The target is an AlpA family transcriptional regulator, and the binder is an antibody Fv.

Target sequence: MANANLNISVIEKRMLKQTEAADYTGLPVKHFKATCPVQPVEMRPGTILWDKRDLDKWIDAMKEGAEMATQDAILGKL

Starting design: VH: QVQLQESGPGLVKPSQTLSLTCSFSGFSLSTAGVGVGWIRQPSGKGLEWLAHIYWDDDKSYNPSLKSRLTISKDTSKNQVSLKITSVTAADTAVYFCAHRPIYLIALAYWGQGTLVTVSS VL: DIQMTQSTSSLSASVGDRVTITCRASQSISGYLNWYQQKPGKAVKLLIYYASSLQSGVPSRFSGSGSGTDYTLTISSLQQEDFATYFCQQNFDGLFTFGQGTKLEIK

Computed backbone of the complex, before any changes:
């Protein structure tokens, strides 16, 4: 009877703070700020977050060797 | 319709502190990803980046000048300021401010520049 | 620190010529290279960002290319109004380092 069920529910974040977004892309924050063209979202006044799906699109474009046209699509077409 | 305009003292004596103000319109430093930078150009010479400030008040400085530079912003006034301490004749230049939107990751819009002369 | 080198300080060409201006980084900058045009009495103008993307309002005769350490700006058919100084600039490391500039003189 002394057994307790440990239930751990981990919700994977979709909306990331700047430090988390940088970590997700594997970049130091200074590099992330200098190089990532993904526009963050202001979810509430003063709450600026990066959508992980937008970061994924950027990463996928880099993996496929796309140079600049994909960044324009990520940056401005939302 | 992004516009930036620099203002400064015109003439500064050696060893004094040079203060510059960039006033802008068409964007806000409250917008995530936005930044403003300062660049200078001595007469007949190239462009030298000095400092950059982001919407979240994070700052970057040219490492060779960092000990003499202070960048700051006043978001409510749409202004960015640069101070350069201990000026010499080598600081005589045209000073520009420029806006960096996140989606370009580049200094996309520049002011016309303001001349500052350091002379005794 | 990343240094940017434009080995040619001045270049002369005729209207209608194809002109190439080069820029070299001291280490790979992964395409984080911008090109600017400066004319006397005018604001500095962004031409190309991220190595090859053309800024809005820039004529299509301008193009950028390159990767790694070596980058080029090309003007496919030089016009009289293209007399200017051209600067490359990297932003890979959070610093905005400029090359020395290349002055294009039209003859």
């Amino acid at each position: 009877m002394a057994n307790a069920n440990l239930n751990i529910s981990v919700i994977e974040k979709r909306m990331l703070k700047q430090t988390e977004a940088a970590d997700y892309t594997g970049l130091p924050v200074k590099h992330f700020k200098a190089t990532c063209p993904v526009q963050p979202v202001e979810m509430r006044p003063g709450t600026i977050l990066w959508d992980k799906r937008d970061l994924d699109k950027w990463i996928d474009a880099m993996k496929e060797g796309a140079e600049m046209a994909t960044q324009d699509a990520i940056l401005g077409k939302l | 319709q992004v516009q930036l305009q620099e203002s400064g003292p015109g003439l500064v004596k050696p060893s004094q502190t040079l203060s510059l103000t960039c006033s802008f319109s068409g964007f806000s430093l409250s917008t995530a990803g936005v930044g403003v930078g300062w660049i200078r150009q001595p007469s007949g010479k190239g462009l030298e980046w000095l400092a950059h400030i982001y919407w979240d008040d994070d700052k970057s400085y040219n490492p060779s000048l960092k000990s003499r530079l202070t960048i700051s912003k006043d978001t409510s006034k749409n202004q960015v300021s640069l101070k350069i301490t201990s000026v010499t004749a080598a600081d005589t230049a045209v000073y520009f401010c420029a806006h960096r939107p996140i989606y370009l990751i580049a200094l996309a819009y520049w002011g016309q520049g303001t001349l500052v002369t350091v002379s005794s | 620190d990343i240094q940017m080198t434009q080995s040619t300080s001045s270049l002369s060409a005729s209207v209608g010529d194809r002109v190439t201006i080069t820029c070299r980084a001291s280490q790979s900058i992964s395409g984080y290279l911008n090109w600017y045009q400066q004319k006397p009495g005018k604001a500095v103008k962004l031409l190309i960002y991220y190595a090859s993307s053309l800024q809005s309002g820039v004529p299509s005769r301008f193009s950028g290319s390159g990767s790694g350490t070596d980058y080029t700006l090309t003007i496919s058919s030089l016009q009289q109004e293209d007399f200017a100084t051209y600067f490359c600039q990297q932003n890979f490391d959070g610093l905005f380092t400029f090359g020395q500039g290349t002055k294009l003189e039209i003859k």

The site of interest spans the target's helical stretch K30 to T35, the loop after it, and nearby Q18, I48, W50, W58 and M62. All structures and binding outcomes here are computed predictions, not measurements. Binder residues are marked HC (heavy chain) or LC (light chain), and unmarked residues belong to the target. Numbering is sequential along each chain.

## Candidate 1

HC I102->G/HC L104->G/HC A108->Q/LC Y50->H alters CDR-H3 and CDR-L2. The starting design has no reliable placement, so its contacts are unknown. The predicted verdict is beneficial, and all four changes carry forward.

HC G104 forms backbone-to-backbone hydrogen bonds with K33 and C36, and LC H50 rests against M68. HC G102 grazes Q39, while HC Q108 makes no lasting contact. The glycines may let the loop approach closely, but no change is tested alone.

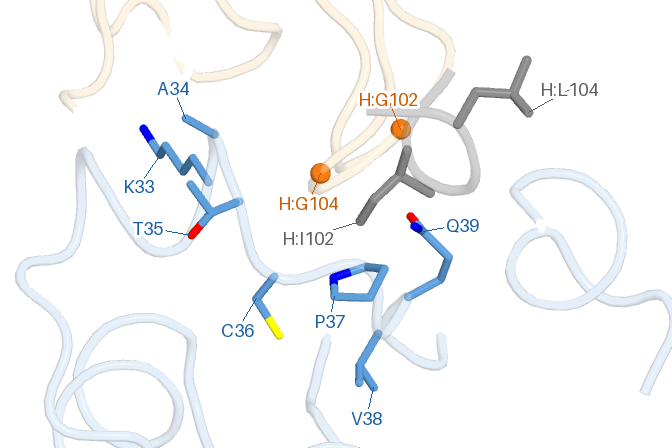
HC I102->G/HC L104->G beside target K33 to Q39, with old side chains gray, new ones orange and target residues blue. Each close-up shows one of several predicted models, with close polar atoms joined by dashes; the discussion ignores those that don't recur across predictions.

## Candidate 2

LC D93->Y/LC G94->A changes CDR-L3, where the LC D93 backbone hydrogen-bonds to H31 and LC G94 brushes K30, H31 and A34. Per the model, binding moves sharply upward from the best design so far, and both changes are kept.

LC A94 packs against K30, while LC Y93 only skims A34. LC Y32 and LC F92 gain contacts with T35, as CDR-H3 gives up contacts with C36, Q39 and P40. A closer light-chain fit along the helix may explain the gain.

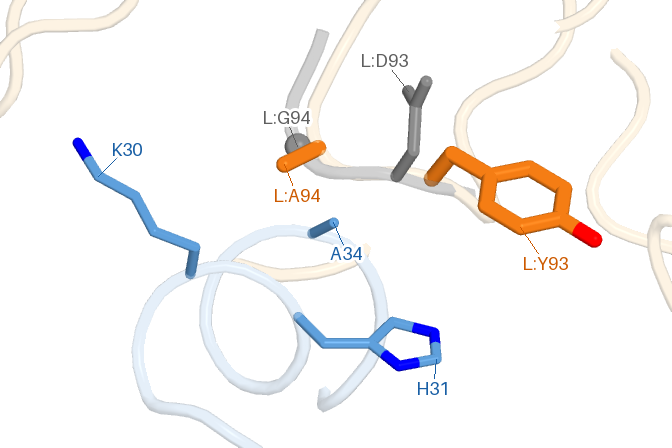
LC D93->Y/LC G94->A with target K30, H31 and A34.

## Candidate 3

HC Y103->L/LC S56->M replaces a CDR-H3 tyrosine that hydrogen-bonds to Q18 and packs against Q18, F32, K33 and W50. LC S56, in CDR-L2, has no stable contact. Predicted binding deteriorates greatly, and the changes are dropped.

The model cannot place this variant reliably. Leucine lacks the ring and hydroxyl that probably suit this partly aromatic, partly polar patch, though the LC change may contribute.

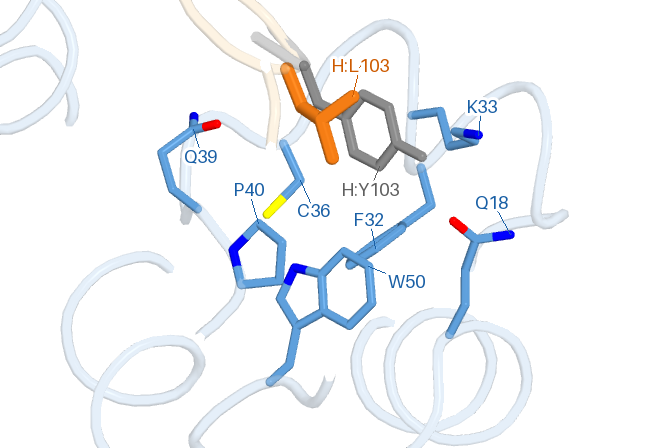
HC Y103->L with target Q18, F32, K33 and W50.

## Candidate 4

HC G104->V/LC S56->F changes the glycine whose backbone now bonds to those of K33 and A34, along with the non-contacting serine. The computed verdict is strongly detrimental, so neither is kept.

No dependable complex emerges. A branched side chain plausibly obstructs the close backbone approach.

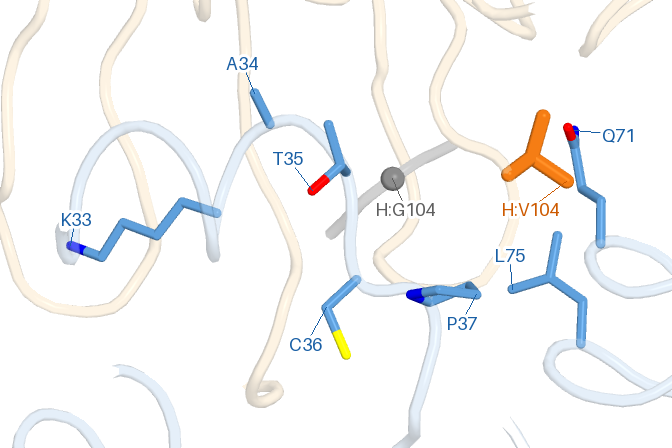
HC G104->V laid onto the earlier design's pose, near target K33 to P37.

## Candidate 5

In HC I105->S/LC S53->N, the old CDR-H3 isoleucine lies against Q71 and L75, and the CDR-L2 serine grazes E67. Modelled binding moves neither clearly up nor down, and the best design so far stands.

HC S105 loses that packing, while LC N53 still grazes E67. The contact with Q71 and L75 appears dispensable.

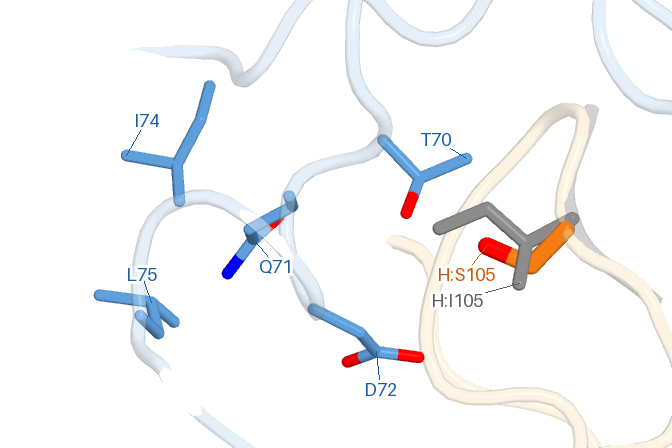
HC I105->S with target Q71, I74 and L75.

## Candidate 6

HC P101->L/HC Y103->H replaces a CDR-H3 proline with no persistent contact and the tyrosine lying against Q18, F32, K33 and W50. Predicted binding deteriorates severely, and the pair is discarded.

The binder's position becomes uncertain. Histidine may be too small for the patch, or losing proline may loosen the loop.

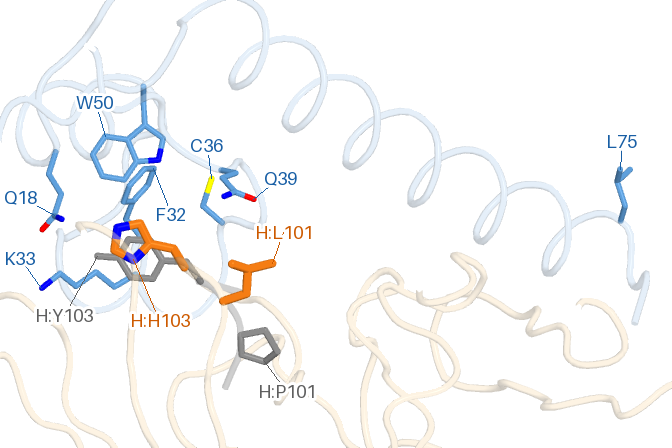
HC P101->L/HC Y103->H with target Q18, F32, K33, W50 and L75.

## Candidate 7

HC D56->S/HC P101->R/HC I105->H/LC F92->N spans three loops. HC D56, in CDR-H2, hydrogen-bonds to Q18 and forms a salt bridge with K33. LC F92 contacts H31 and T35, HC I105 meets Q71 and L75, and HC P101 has no regular partner. The predicted verdict is strongly detrimental, and nothing carries forward.

No reliable placement remains. Removing an acid and adding arginine could be unfavorable near K30 and K33, but the four effects cannot be separated.

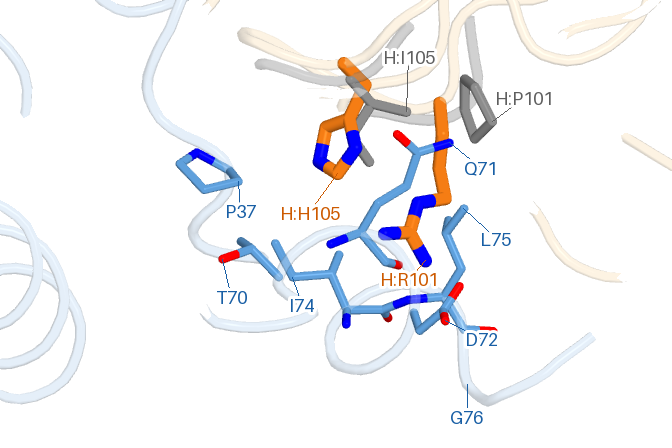
HC P101->R/HC I105->H laid onto the earlier design's pose, near target P37, Q71, I74 and L75.

## Candidate 8

HC Y103->R/LC S53->N changes the tyrosine on the F32 and W50 patch and the serine near E67. Per the model, binding moves steeply downward, so both are dropped.

The complex is unresolved. Since LC S53->N is tolerated in candidate 5, arginine is the likely cause, replacing an aromatic ring with a positive charge beside K33.

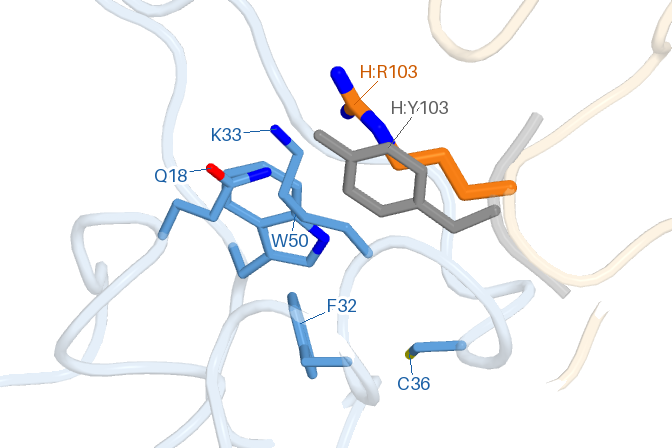
HC Y103->R with target Q18, F32, K33 and W50.

## Candidate 9

HC S60->D/HC Y103->R/HC Q108->K/LC Y93->P combines that tyrosine replacement with changes at peripheral positions. HC S60 brushes K30, LC Y93 brushes A34, and HC Q108 has no lasting contact. Expected binding deteriorates greatly, and the set is rejected.

The model finds no settled arrangement. HC R103 is again suspect, although proline could also distort CDR-L3.

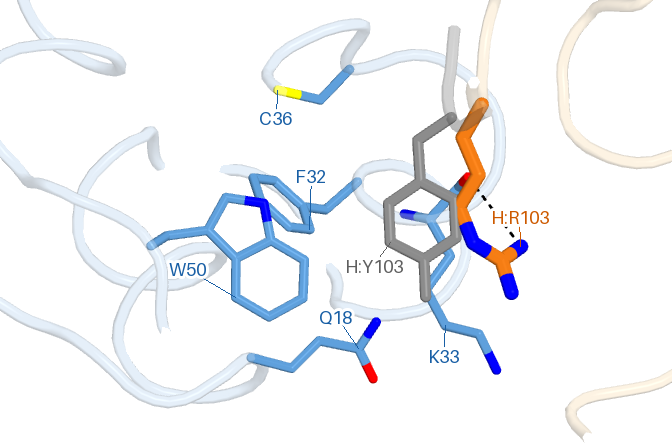
HC Y103->R with target Q18, F32, K33, C36 and W50.

## Candidate 10

HC Y54->N/LC N91->W replaces a CDR-H2 ring resting on K33 and a CDR-L3 asparagine lightly touching A34 and T35. The computed verdict is strongly detrimental, and neither is retained.

No trustworthy contacts can be read. The cause may be lost packing along the lysine, crowding by tryptophan near A34, or both.

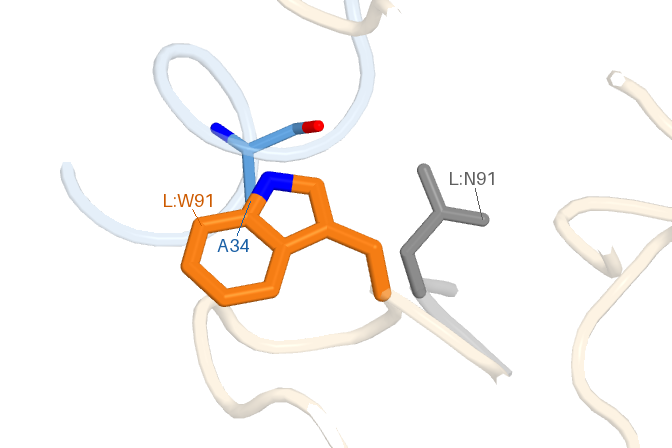
LC N91->W with target A34.

## Candidate 11

HC G104->L/HC I105->S restores the starting leucine where glycine bonds to K33 and A34, and removes the isoleucine touching Q71 and L75. Modelled binding moves far downward, leaving the best design so far unchanged.

The binder loses its defined position. HC I105->S is tolerated in candidate 5, which implicates leucine and suggests that HC position 104 has little room for a side chain.

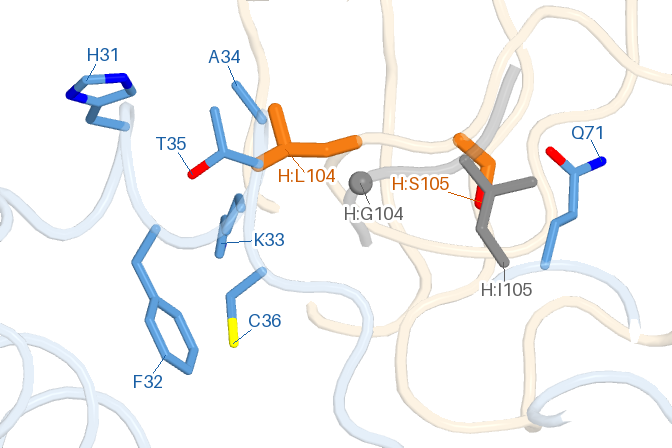
HC G104->L/HC I105->S laid onto the earlier design's pose, near target H31 to C36 and Q71.

## Candidate 12

HC Y54->G/LC F92->R replaces two aromatics. HC Y54 lies on K33, while LC F92 packs against H31 and T35 and bonds to H31 through its backbone. Predicted binding deteriorates sharply, and the pair is dropped.

The binder shifts: HC G54 has no stable contact, and the LC R92 backbone bonds to T35. CDR-H3 gains contacts with Q39 and I74, but HC D56 loses Q18 and K33, and HC A32 leaves I48. One or both rings probably help hold the earlier orientation.

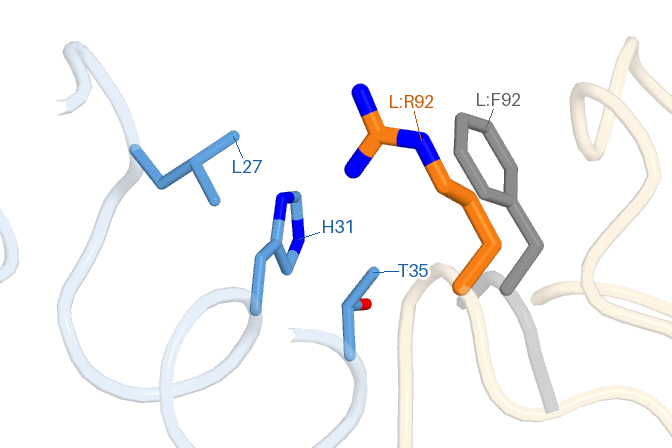
LC F92->R with target L27, H31 and T35.

## Candidate 13

In HC G104->T/HC I105->V/LC F92->Y/LC A94->W, the old HC residues contact K33, A34, Q71 and L75, and the old LC residues contact K30, H31 and T35. The predicted verdict is strongly detrimental, so none is kept.

No convincing placement appears. Threonine at HC position 104 fits the suspected crowding there, though the other changes may add to it.

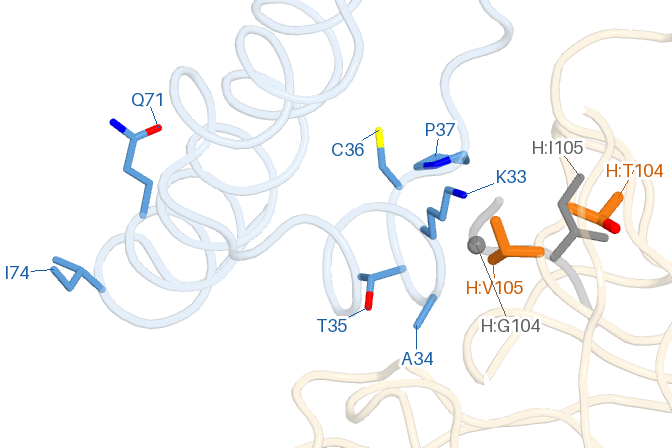
HC G104->T/HC I105->V with target K33 to P37, Q71 and I74.

## Candidate 14

HC D56->Y/LC L54->F replaces the acid paired with K33 and Q18, plus a CDR-L2 leucine without steady contacts. Per the model, binding moves steeply downward, and both changes are discarded.

In a shifted complex, HC Y56 lies against E42, G46 and I48, and LC F54 grazes K77. HC Y54 leaves K33, and HC Y103 loses its bond to Q18. New contacts from HC W55 and HC S60 apparently cannot compensate for these losses and the missing salt bridge.

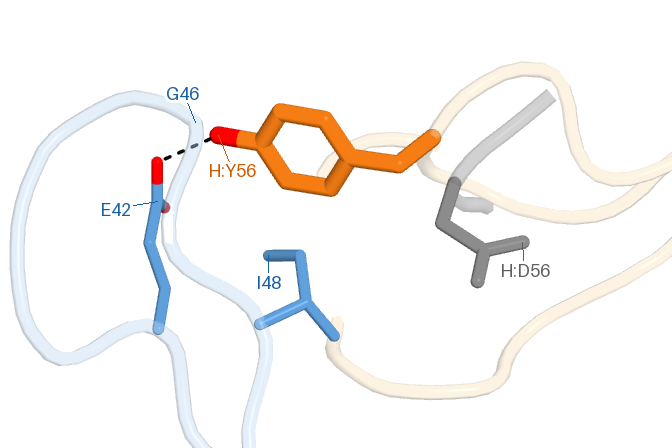
HC D56->Y with target E42, G46 and I48, with the old binder laid onto the new pose.

## Candidate 15

HC L107->F/LC A94->Y enlarges a CDR-H3 leucine with no lasting contact and the alanine against K30. Predicted binding improves over the best design so far, and both changes carry forward.

LC Y94 covers H31 as well as K30, while HC F107 still lacks a stable contact. Hydrogen bonds appear from HC Y54 to the K33 backbone, the HC Y103 backbone to Q39, and LC Y32 to W58, as some contacts with T35 and I48 disappear. Broader helix coverage is a plausible reason, though HC F107 could act indirectly.

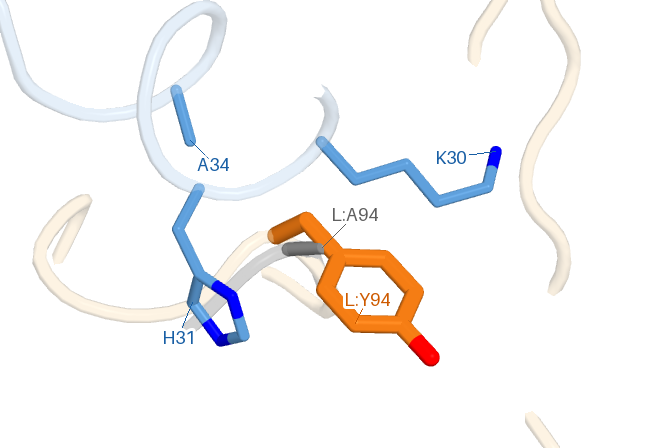
LC A94->Y with target K30, H31 and A34.

## Candidate 16

HC D56->E/HC Y103->W lengthens the acid bridging to K33 and enlarges the aromatic contacting Q18, F32, K33, Q39 and W50. The computed verdict is essentially inconsequential, and the pair is not adopted.

HC E56 keeps the salt bridge and hydrogen-bonds to Q18. HC W103 retains the bonds to Q18 and Q39 and extends its packing to P40 and I48, while HC A32 loses I48 and LC Y32 loses M62. Preserving charge and aromatic bulk probably explains the tolerance.

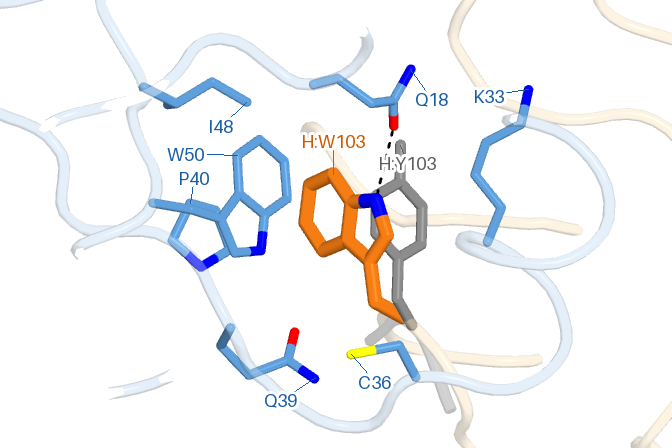
HC Y103->W with target Q18, K33, Q39, P40, I48 and W50.

## Candidate 17

HC G104->E/LC F96->Y changes the glycine bonded to the K33 backbone and a CDR-L3 ring resting on A34. Modelled binding moves far downward, and neither is kept.

The complex is poorly defined. Despite the nearby lysine, glutamate fares like the other replacements for this glycine, suggesting a limit on space or backbone shape. The added LC hydroxyl may also matter.

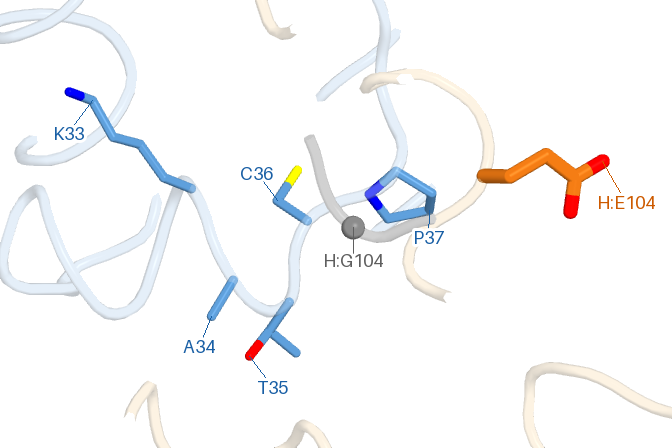
HC G104->E laid onto the earlier design's pose, near target K33 to P37.

## Final design

Candidate 15 is the best overall, with a confidently modelled interface and far better predicted binding than the start. It carries HC I102->G/HC L104->G/HC L107->F/HC A108->Q/LC Y50->H/LC D93->Y/LC G94->Y.

Final sequence: VH: QVQLQESGPGLVKPSQTLSLTCSFSGFSLSTAGVGVGWIRQPSGKGLEWLAHIYWDDDKSYNPSLKSRLTISKDTSKNQVSLKITSVTAADTAVYFCAHRPGYGIAFQYWGQGTLVTVSS VL: DIQMTQSTSSLSASVGDRVTITCRASQSISGYLNWYQQKPGKAVKLLIYHASSLQSGVPSRFSGSGSGTDYTLTISSLQQEDFATYFCQQNFYYLFTFGQGTKLEIK

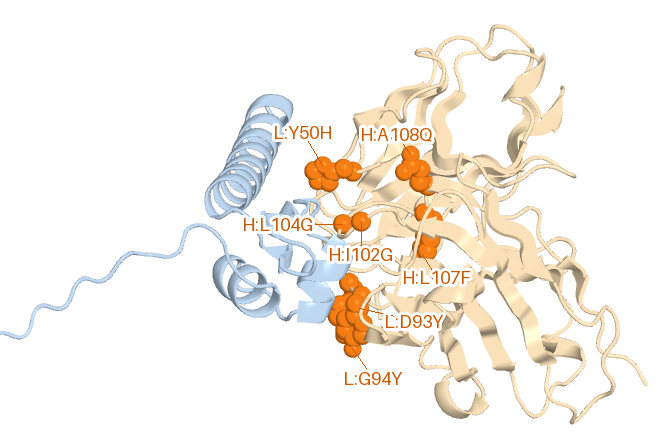
The whole final complex, with the target pale blue, the binder pale orange and side chains that differ from the start as orange spheres.

## What the target wants

The predictions favor a binder that surrounds K30 to T35. In CDR-H3, they favor glycine at HC 104 for backbone pairing with K33, and a large, hydrogen-bonding aromatic at HC 103, tyrosine or tryptophan, against Q18, F32 and W50. HC R100 also bonds to the helix backbone, though it is never varied.

In CDR-H2, the favored arrangement has a ring at HC 54 along K33 and an acid at HC 56, joined by the untested HC D58 bridging to K30 and K33. On the light chain, aromatics cover the helix: LC Y93 and LC Y94 around H31, LC F96 on A34, and LC Y32 against T35, W58 and M62. LC N91 and LC F92 add backbone bonds to T35, whereas packing from HC 105 seems optional.

Because changes always come in groups, the cautions are inferences. The predictions argue against adding a side chain at HC 104, placing smaller or positively charged residues at HC 103, removing the acid at HC 56, or stripping the rings from HC 54 and LC 92.